# Side-chain swaps in a minibinder for a Neisseriaceae HIT protein

A loop tryptophan stands out in this binding site on a HIT domain-containing protein from Neisseriaceae. Alongside it, strands supply two histidines, an arginine and a phenylalanine, while other loops mix aliphatic and polar side chains. All structures here were generated by computer, and every effect on binding was predicted from them, not measured.

Target sequence: MTAQPCPICTAQNEDVLLQTPNLRVIAVHNDSGSPAFCRVIWRKHIAEMTDLSAAERGELMEMVYKVEAAMRQVFRPAKINLASLGNVVPHLHWHIIARFENDASFPAPIWANPVRKHGMTLPQDWTEQLKKLL

Starting binder, a helical protein of 87 residues: RLTRREEEEIEEGWRIYQRPEFRELGGNGTLPYLLRKESERELRLMRAYAREQVREAEEKGPVGPGDLRQMKQNLRDIEEELRRRAR

Folding the sequences together gives this model.
Amino acid sequence: MTAQPCPICTAQNEDVLLQTPNLRVIAVHNDSGSPAFCRVIWRKHIAEMTDLSAAERGELMEMVYKVEAAMRQVFRPAKINLASLGNVVPHLHWHIIARFENDASFPAPIWANPVRKHGMTLPQDWTEQLKKLL
Amino acid sequence: RLTRREEEEIEEGWRIYQRPEFRELGGNGTLPYLLRKESERELRLMRAYAREQVREAEEKGPVGPGDLRQMKQNLRDIEEELRRRAR
């Protein structure tokens, strides 16, 4: 194949915590040593926040805040990090990331070179707890 | 018990998962997209790490019901890409 379709548009087997007409929230099960995190993904293939209407931007960011609040309750992290990015696939999504002092790269961003192996154990049912709060 | 070589391969696999693209896009549903860009050697290292993660989760807990299923799916994605290349 000489071209790849958008992997966010065609994604399958996601752990979807919530879905609405305009967006979905997924739990990310990343084996990279990152802490627990979620993505809020805009349904349409649109690259930038300013491609959205004011109402759409509000809807998206309110969900990001709701996810942050739920993750604070479930994980009691040292900090939540919020990041949009999108350099790899320019399909609008936000990362909501629980950070811990013993995670792989703290205090650097999760995509910095790791400085330790993390020793975190997440609550066994953390995705179910998040679903109940969203 | 893991041999020293097996432990080293698992560690190398873990380091691949630390790369920025896996941090930004990796995981649930998007992993096959990233796997297509990796070499066969790198895929084998990632497989070694993924197999160990599944083994530990099954043996020791404590992973939630969806977490184990997703770990197994990640392993299947890697194995499928390796099979695709072998054809």

Each candidate was built on the current lead, the best design so far, and compared with it. Swaps were carried forward only when a candidate took the lead.

## L25→A

This swap was predicted to destabilize the complex. In binder helix 2, L25 had rested against target I8, V88 and V89, its backbone hydrogen-bonded to target R39. The candidate could not be placed reliably, perhaps because alanine is too short to cover that hydrophobic patch.

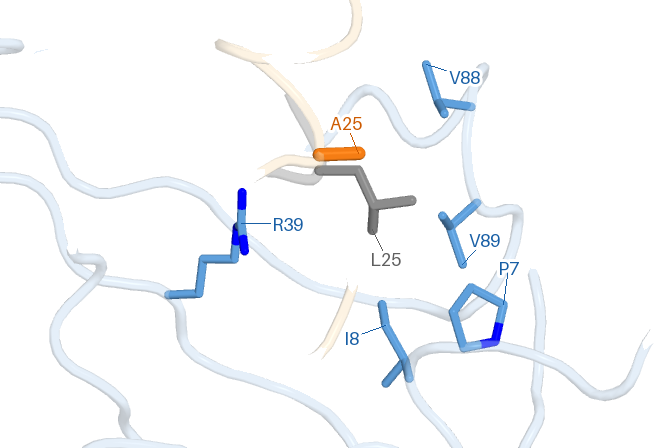
L25→A is shown with target P7, I8, R39, V88 and V89, with the old side chain gray, the new one orange and target residues blue. Throughout, dashed lines are the polar contacts of just the one model drawn; some don't hold up in repeat predictions, and the text doesn't count them.

## D67→R

The modelled interface improved with D67→R, and this candidate became the current lead. In helix 5, aspartate had hydrogen-bonded to target H29 and W126. Arginine still lay against H29, but bonded to the backbone of target N30 and formed a salt bridge with target D31. A long, positive side chain probably suited this acidic loop better.

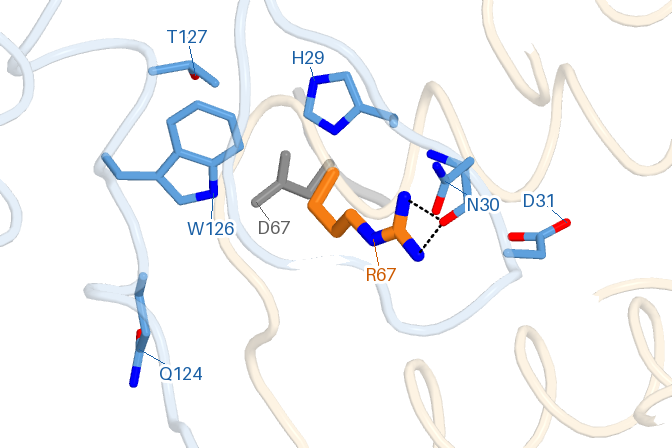
D67→R is shown with target H29, N30, D31 and W126.

## R23→T + G26→L + R36→S

Together, these swaps were predicted to destabilize the complex severely. Threonine in helix 2 exchanged arginine's hydrogen bonds to the backbone of target S32 and I110 for one to target W111. Loop residue L26 bonded through its backbone to target R39, and S36 in helix 3 lost a glancing contact with target Q4. No single swap could be blamed.

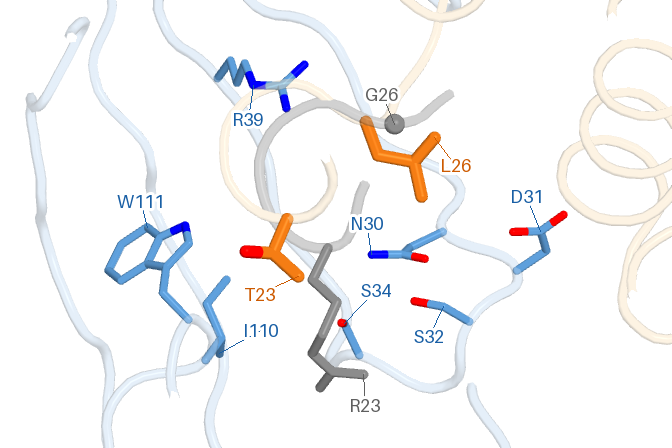
R23→T + G26→L appear with target S32, R39, I110 and W111.

## G26→Y

With G26→Y, the modelled interface deteriorated sharply. Glycine had only grazed target V28, N30 and R39, whereas tyrosine leaned on N30 and bonded to R39 through its backbone. However, binder Y17 and Q18 lost their hydrogen bonds to target S32. The loop may have needed glycine's small size or flexibility to seat the rest of the binder.

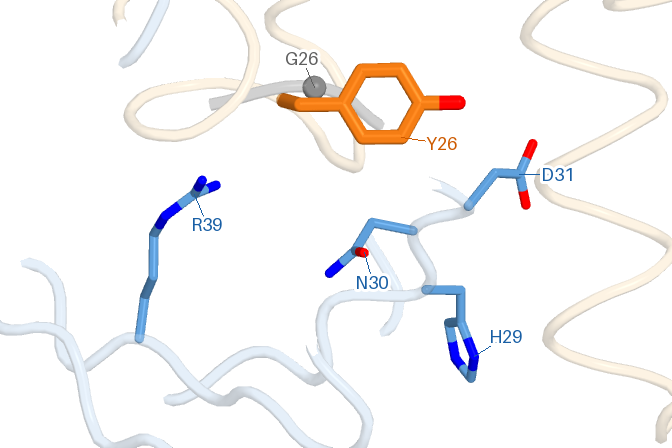
G26→Y is drawn beside target H29, N30, D31 and R39.

## R23→K

R23→K was predicted to stabilize the complex and joined D67→R in the current lead. Lysine preserved the contact with target W111 and the bond to the backbone of target I110. It gave up target S32, but bonded to the backbone of target A112 and, through its own backbone, to target N30. Its compact ammonium group may have fitted the loop's carbonyls better than arginine's broad guanidinium.

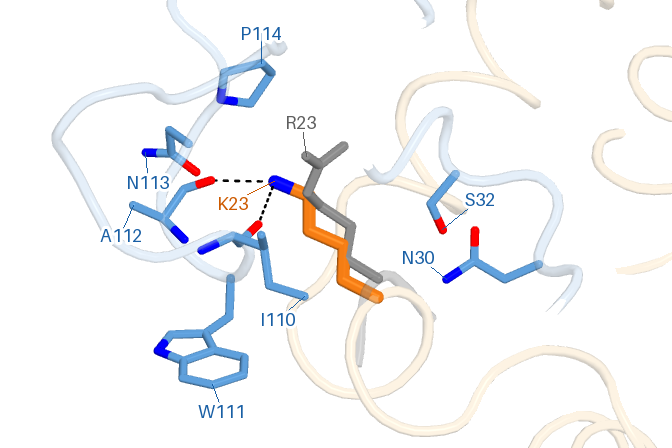
R23→K is shown with target N30, S32, I110, W111 and A112.

## N28→E

The modelled interface deteriorated markedly on this loop swap. Binder N28 had bonded to the backbone of target A27 and H29 while touching target V28. Glutamate added contact with target I26 but lost the A27 bond. An amide can both donate and accept hydrogen bonds, whereas a carboxylate only accepts, which plausibly mattered here.

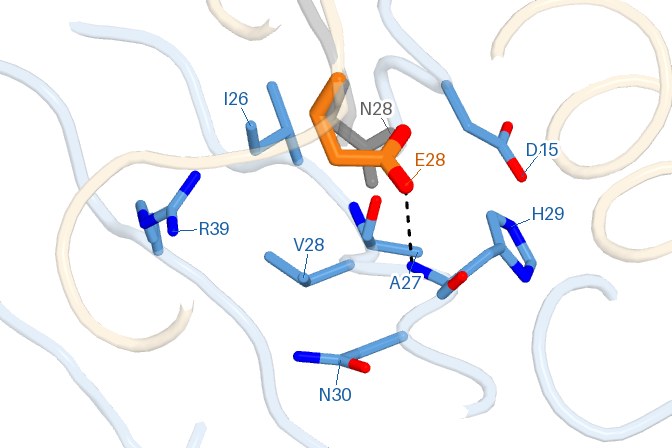
N28→E appears with target I26, A27, V28 and H29.

## R36→P

Strong destabilization was predicted for R36→P. Arginine had merely brushed target Q4, and proline made no lasting contact, so the local contacts explained little. Proline may have distorted helix 3, consistent with losses elsewhere, such as binder Q73 leaving target N13.

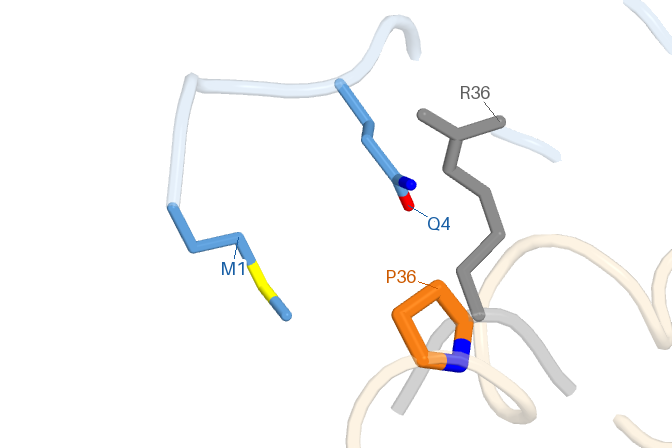
R36→P is drawn with target M1 and Q4.

## F22→S + K23→A + G64→H

This combination made the modelled interface deteriorate greatly, and the binder shifted on the target. In helix 2, S22 lost faint contacts with target N30 and S32, while A23 still touched target W111 but no longer bonded to target I110 or A112. Loop residue H64 reached target H29 and T127, where glycine had skimmed target Q124. Losing lysine was one plausible cause, though it was not isolated.

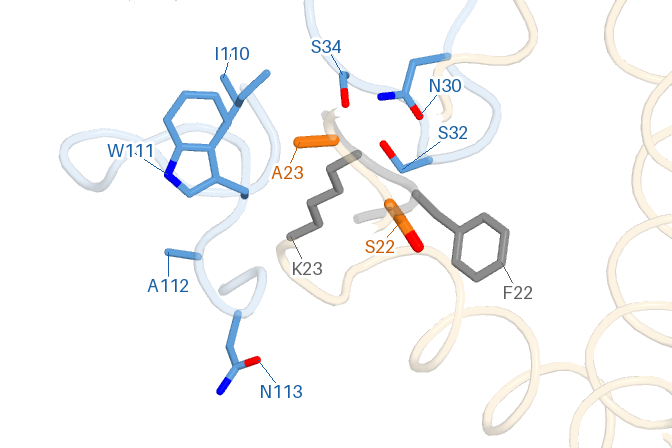
F22→S + K23→A are shown with target N30, S32, I110, W111 and A112.

## Q70→D

Q70→D was predicted to destabilize the complex substantially. From helix 5, glutamine had bonded to the backbone of target N13 and lain against target H29. Aspartate bonded to H29 instead and sat close to target D15. Shorter reach and repulsion between the two acids probably outweighed the new bond.

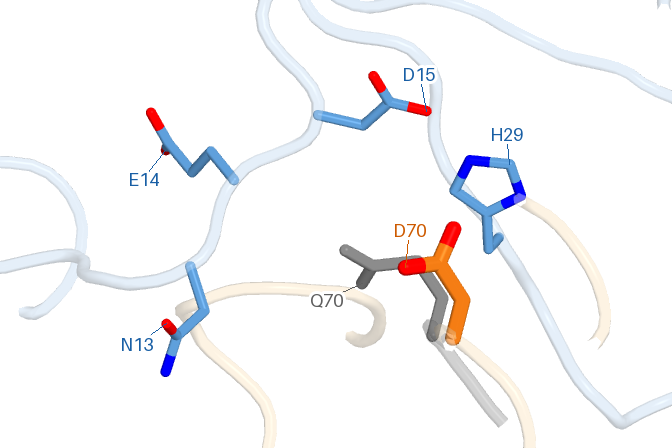
Q70→D appears beside target N13, E14, D15 and H29.

## K23→F

The modelled interface deteriorated with K23→F. Phenylalanine nestled among target F37, L85, H95, I97, I110 and W111, but forfeited lysine's bonds to the backbone of I110 and A112. Broader hydrophobic contact apparently did not repay the loss of those polar interactions.

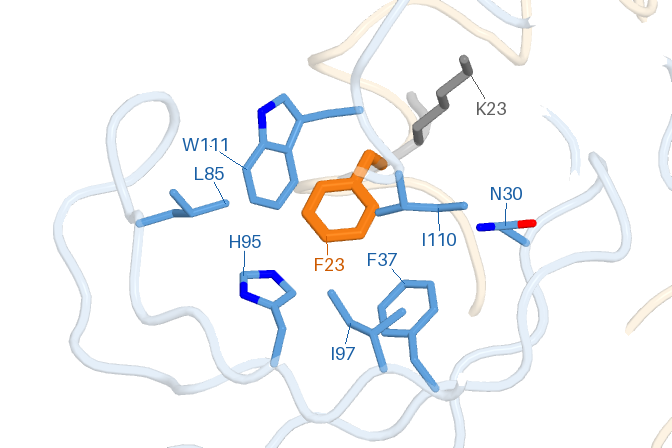
K23→F is shown among target F37, L85, H95, I97, I110 and W111.

## L34→G

For L34→G, the prediction was severe destabilization, and no dependable binding arrangement emerged. The leucine, in helix 3, had made only marginal contact with target V88. It more likely supported the binder's own fold, since glycine both removes packing bulk and tends to weaken helices.

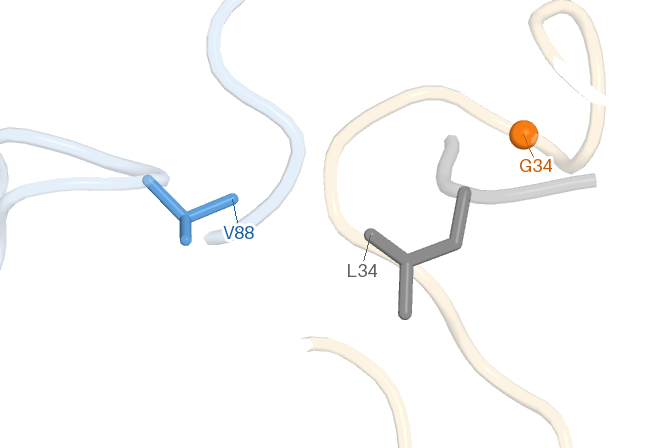
L34→G is laid onto the earlier design's pose, beside target V88.

## N28→Y

Tyrosine at binder position 28 made the modelled interface deteriorate steeply. Its ring lay against target N13, E14, D15 and H29, but both of asparagine's bonds to the backbone of target A27 and H29 disappeared. As with glutamate, extra contact seemed a poor substitute for a small, well-placed amide.

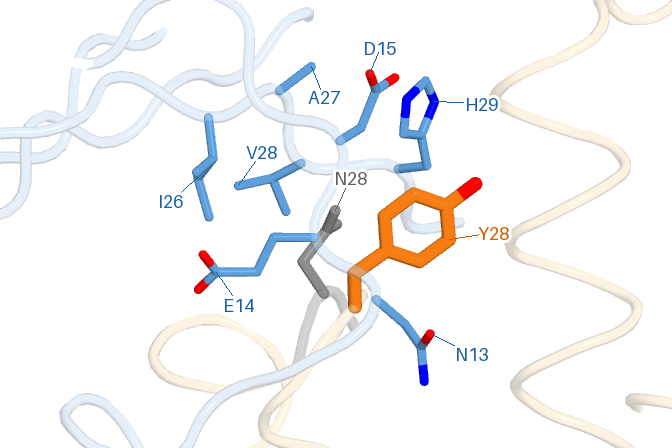
N28→Y is drawn with target N13, E14, D15, A27 and H29.

## E24→T

E24→T left the modelled interface about as favorable as before and was not retained. Threonine in helix 2 kept the contact with target L85 and the bond from its own backbone to target R39. It lost glutamate's bond to target H95 but touched target W111. The negative charge therefore appeared dispensable.

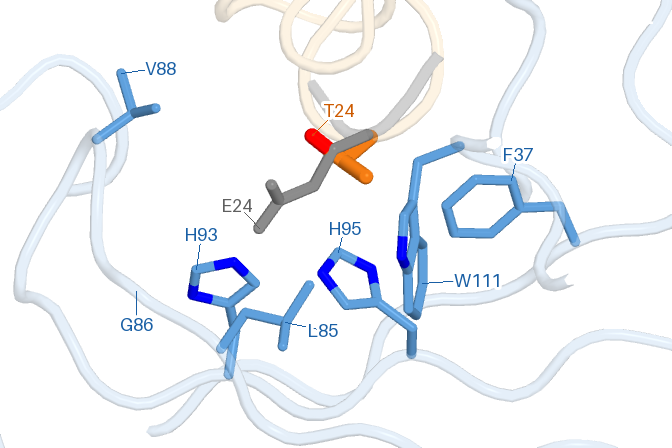
E24→T is shown with target L85, H93, H95 and W111.

## E11→S + R36→Q + P62→S

The modelled interface improved with these swaps, and all three entered the current lead. S11 in helix 1 gave up a salt bridge to target K117, and Q36 lost arginine's fleeting contact with target Q4. Loop residue S62 only skimmed target Q124, against which proline had rested. These diminished contacts did not explain the gain, and no swap could be credited individually.

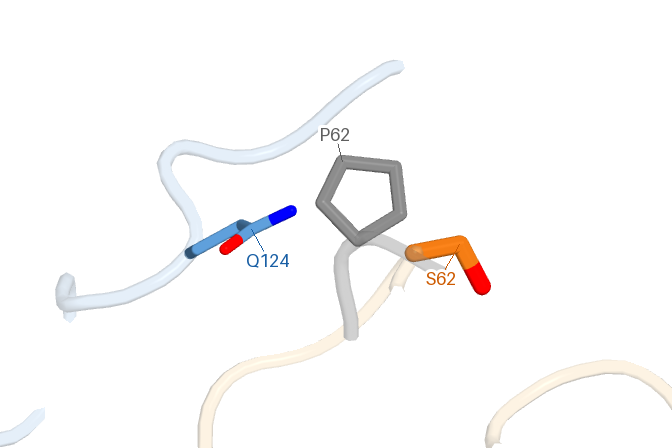
P62→S appears beside target Q124.

## Y17→Q + P20→K + R67→G

This candidate was predicted to destabilize the complex greatly. Q17 in helix 1 lost tyrosine's contacts with target D31 and S32, and G67 retained almost nothing of arginine's hold on target H29. K20 in helix 2 made fuller contact with target W111 than proline had. The losses along one target loop may have dominated, though the effects could not be separated.

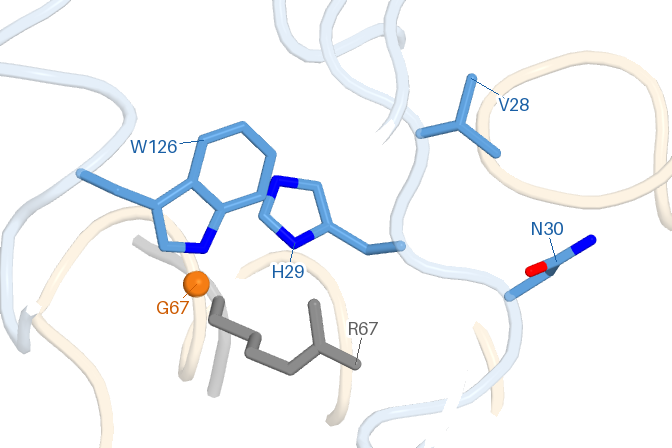
R67→G is drawn with target V28, H29, N30 and W126.

## T30→A

After T30→A, the modelled interface deteriorated. Threonine in helix 3 had fitted against target P7 and I8, whereas alanine scarcely reached P7. The smaller side chain presumably left this nonpolar patch poorly covered.

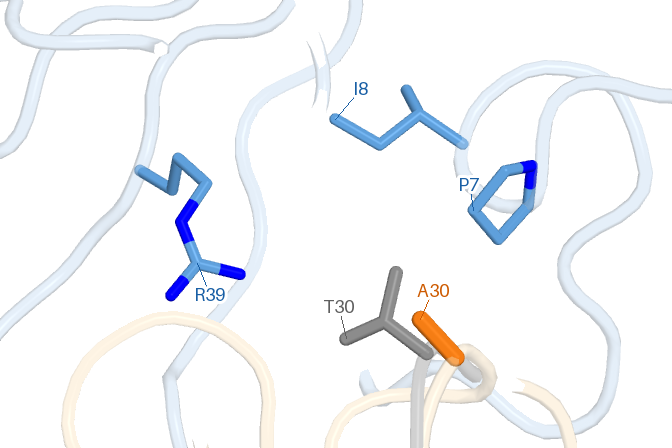
T30→A is shown with target P7, I8 and R39.

## E24→P

Proline at binder position 24 was predicted to destabilize the complex strongly. Its backbone still bonded to target R39, but glutamate's contacts with target L85, H95 and W111 vanished. Since threonine had been tolerated without the H95 bond, lost packing or proline's constrained backbone was the likelier cause.

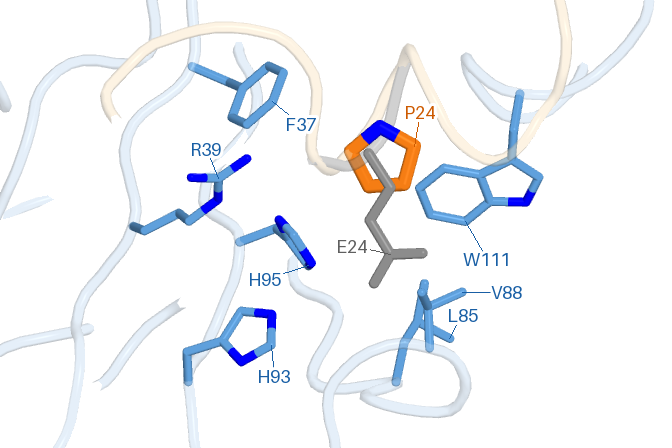
E24→P appears with target R39, L85, H95 and W111.

## E11→S + R23→K + R36→Q + P62→S + D67→R

The best design overall carried these five swaps. Its modelled interface was greatly improved over the start and was predicted with confidence.

Final sequence: RLTRREEEEISEGWRIYQRPEFKELGGNGTLPYLLQKESERELRLMRAYAREQVREAEEKGSVGPGRLRQMKQNLRDIEEELRRRAR

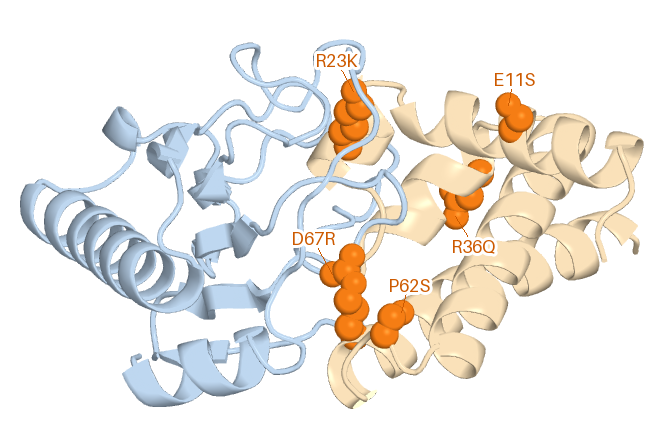
The whole final complex is shown with the target pale blue, the binder pale orange and side chains that differ from the start as orange spheres.

## What the target wants from a binder

The predictions favored polar side chains matched to the target's backbone: lysine at binder position 23 for target I110 and A112, asparagine at 28 for target A27 and H29, and glutamine at 70 for target N13. Along the target loop from H29 to S32, they preferred arginine to aspartate at binder position 67, with binder Y17, Q18 and N74 supplying further hydrogen bonds.

For the nonpolar patches, they favored leucine at binder position 25 against target V88 and V89, and threonine at 30 against target P7 and I8. Binder position 24 accepted glutamate or threonine, both of which reached target L85.

The predictions disfavored alanine at binder positions 25 and 30, aromatic rings at 23, 26 and 28, and acids at 28 and 70, the latter close to target D15. They also disfavored proline at helical positions 24 and 36 and glycine at 34, even where the replaced side chain had hardly met the target.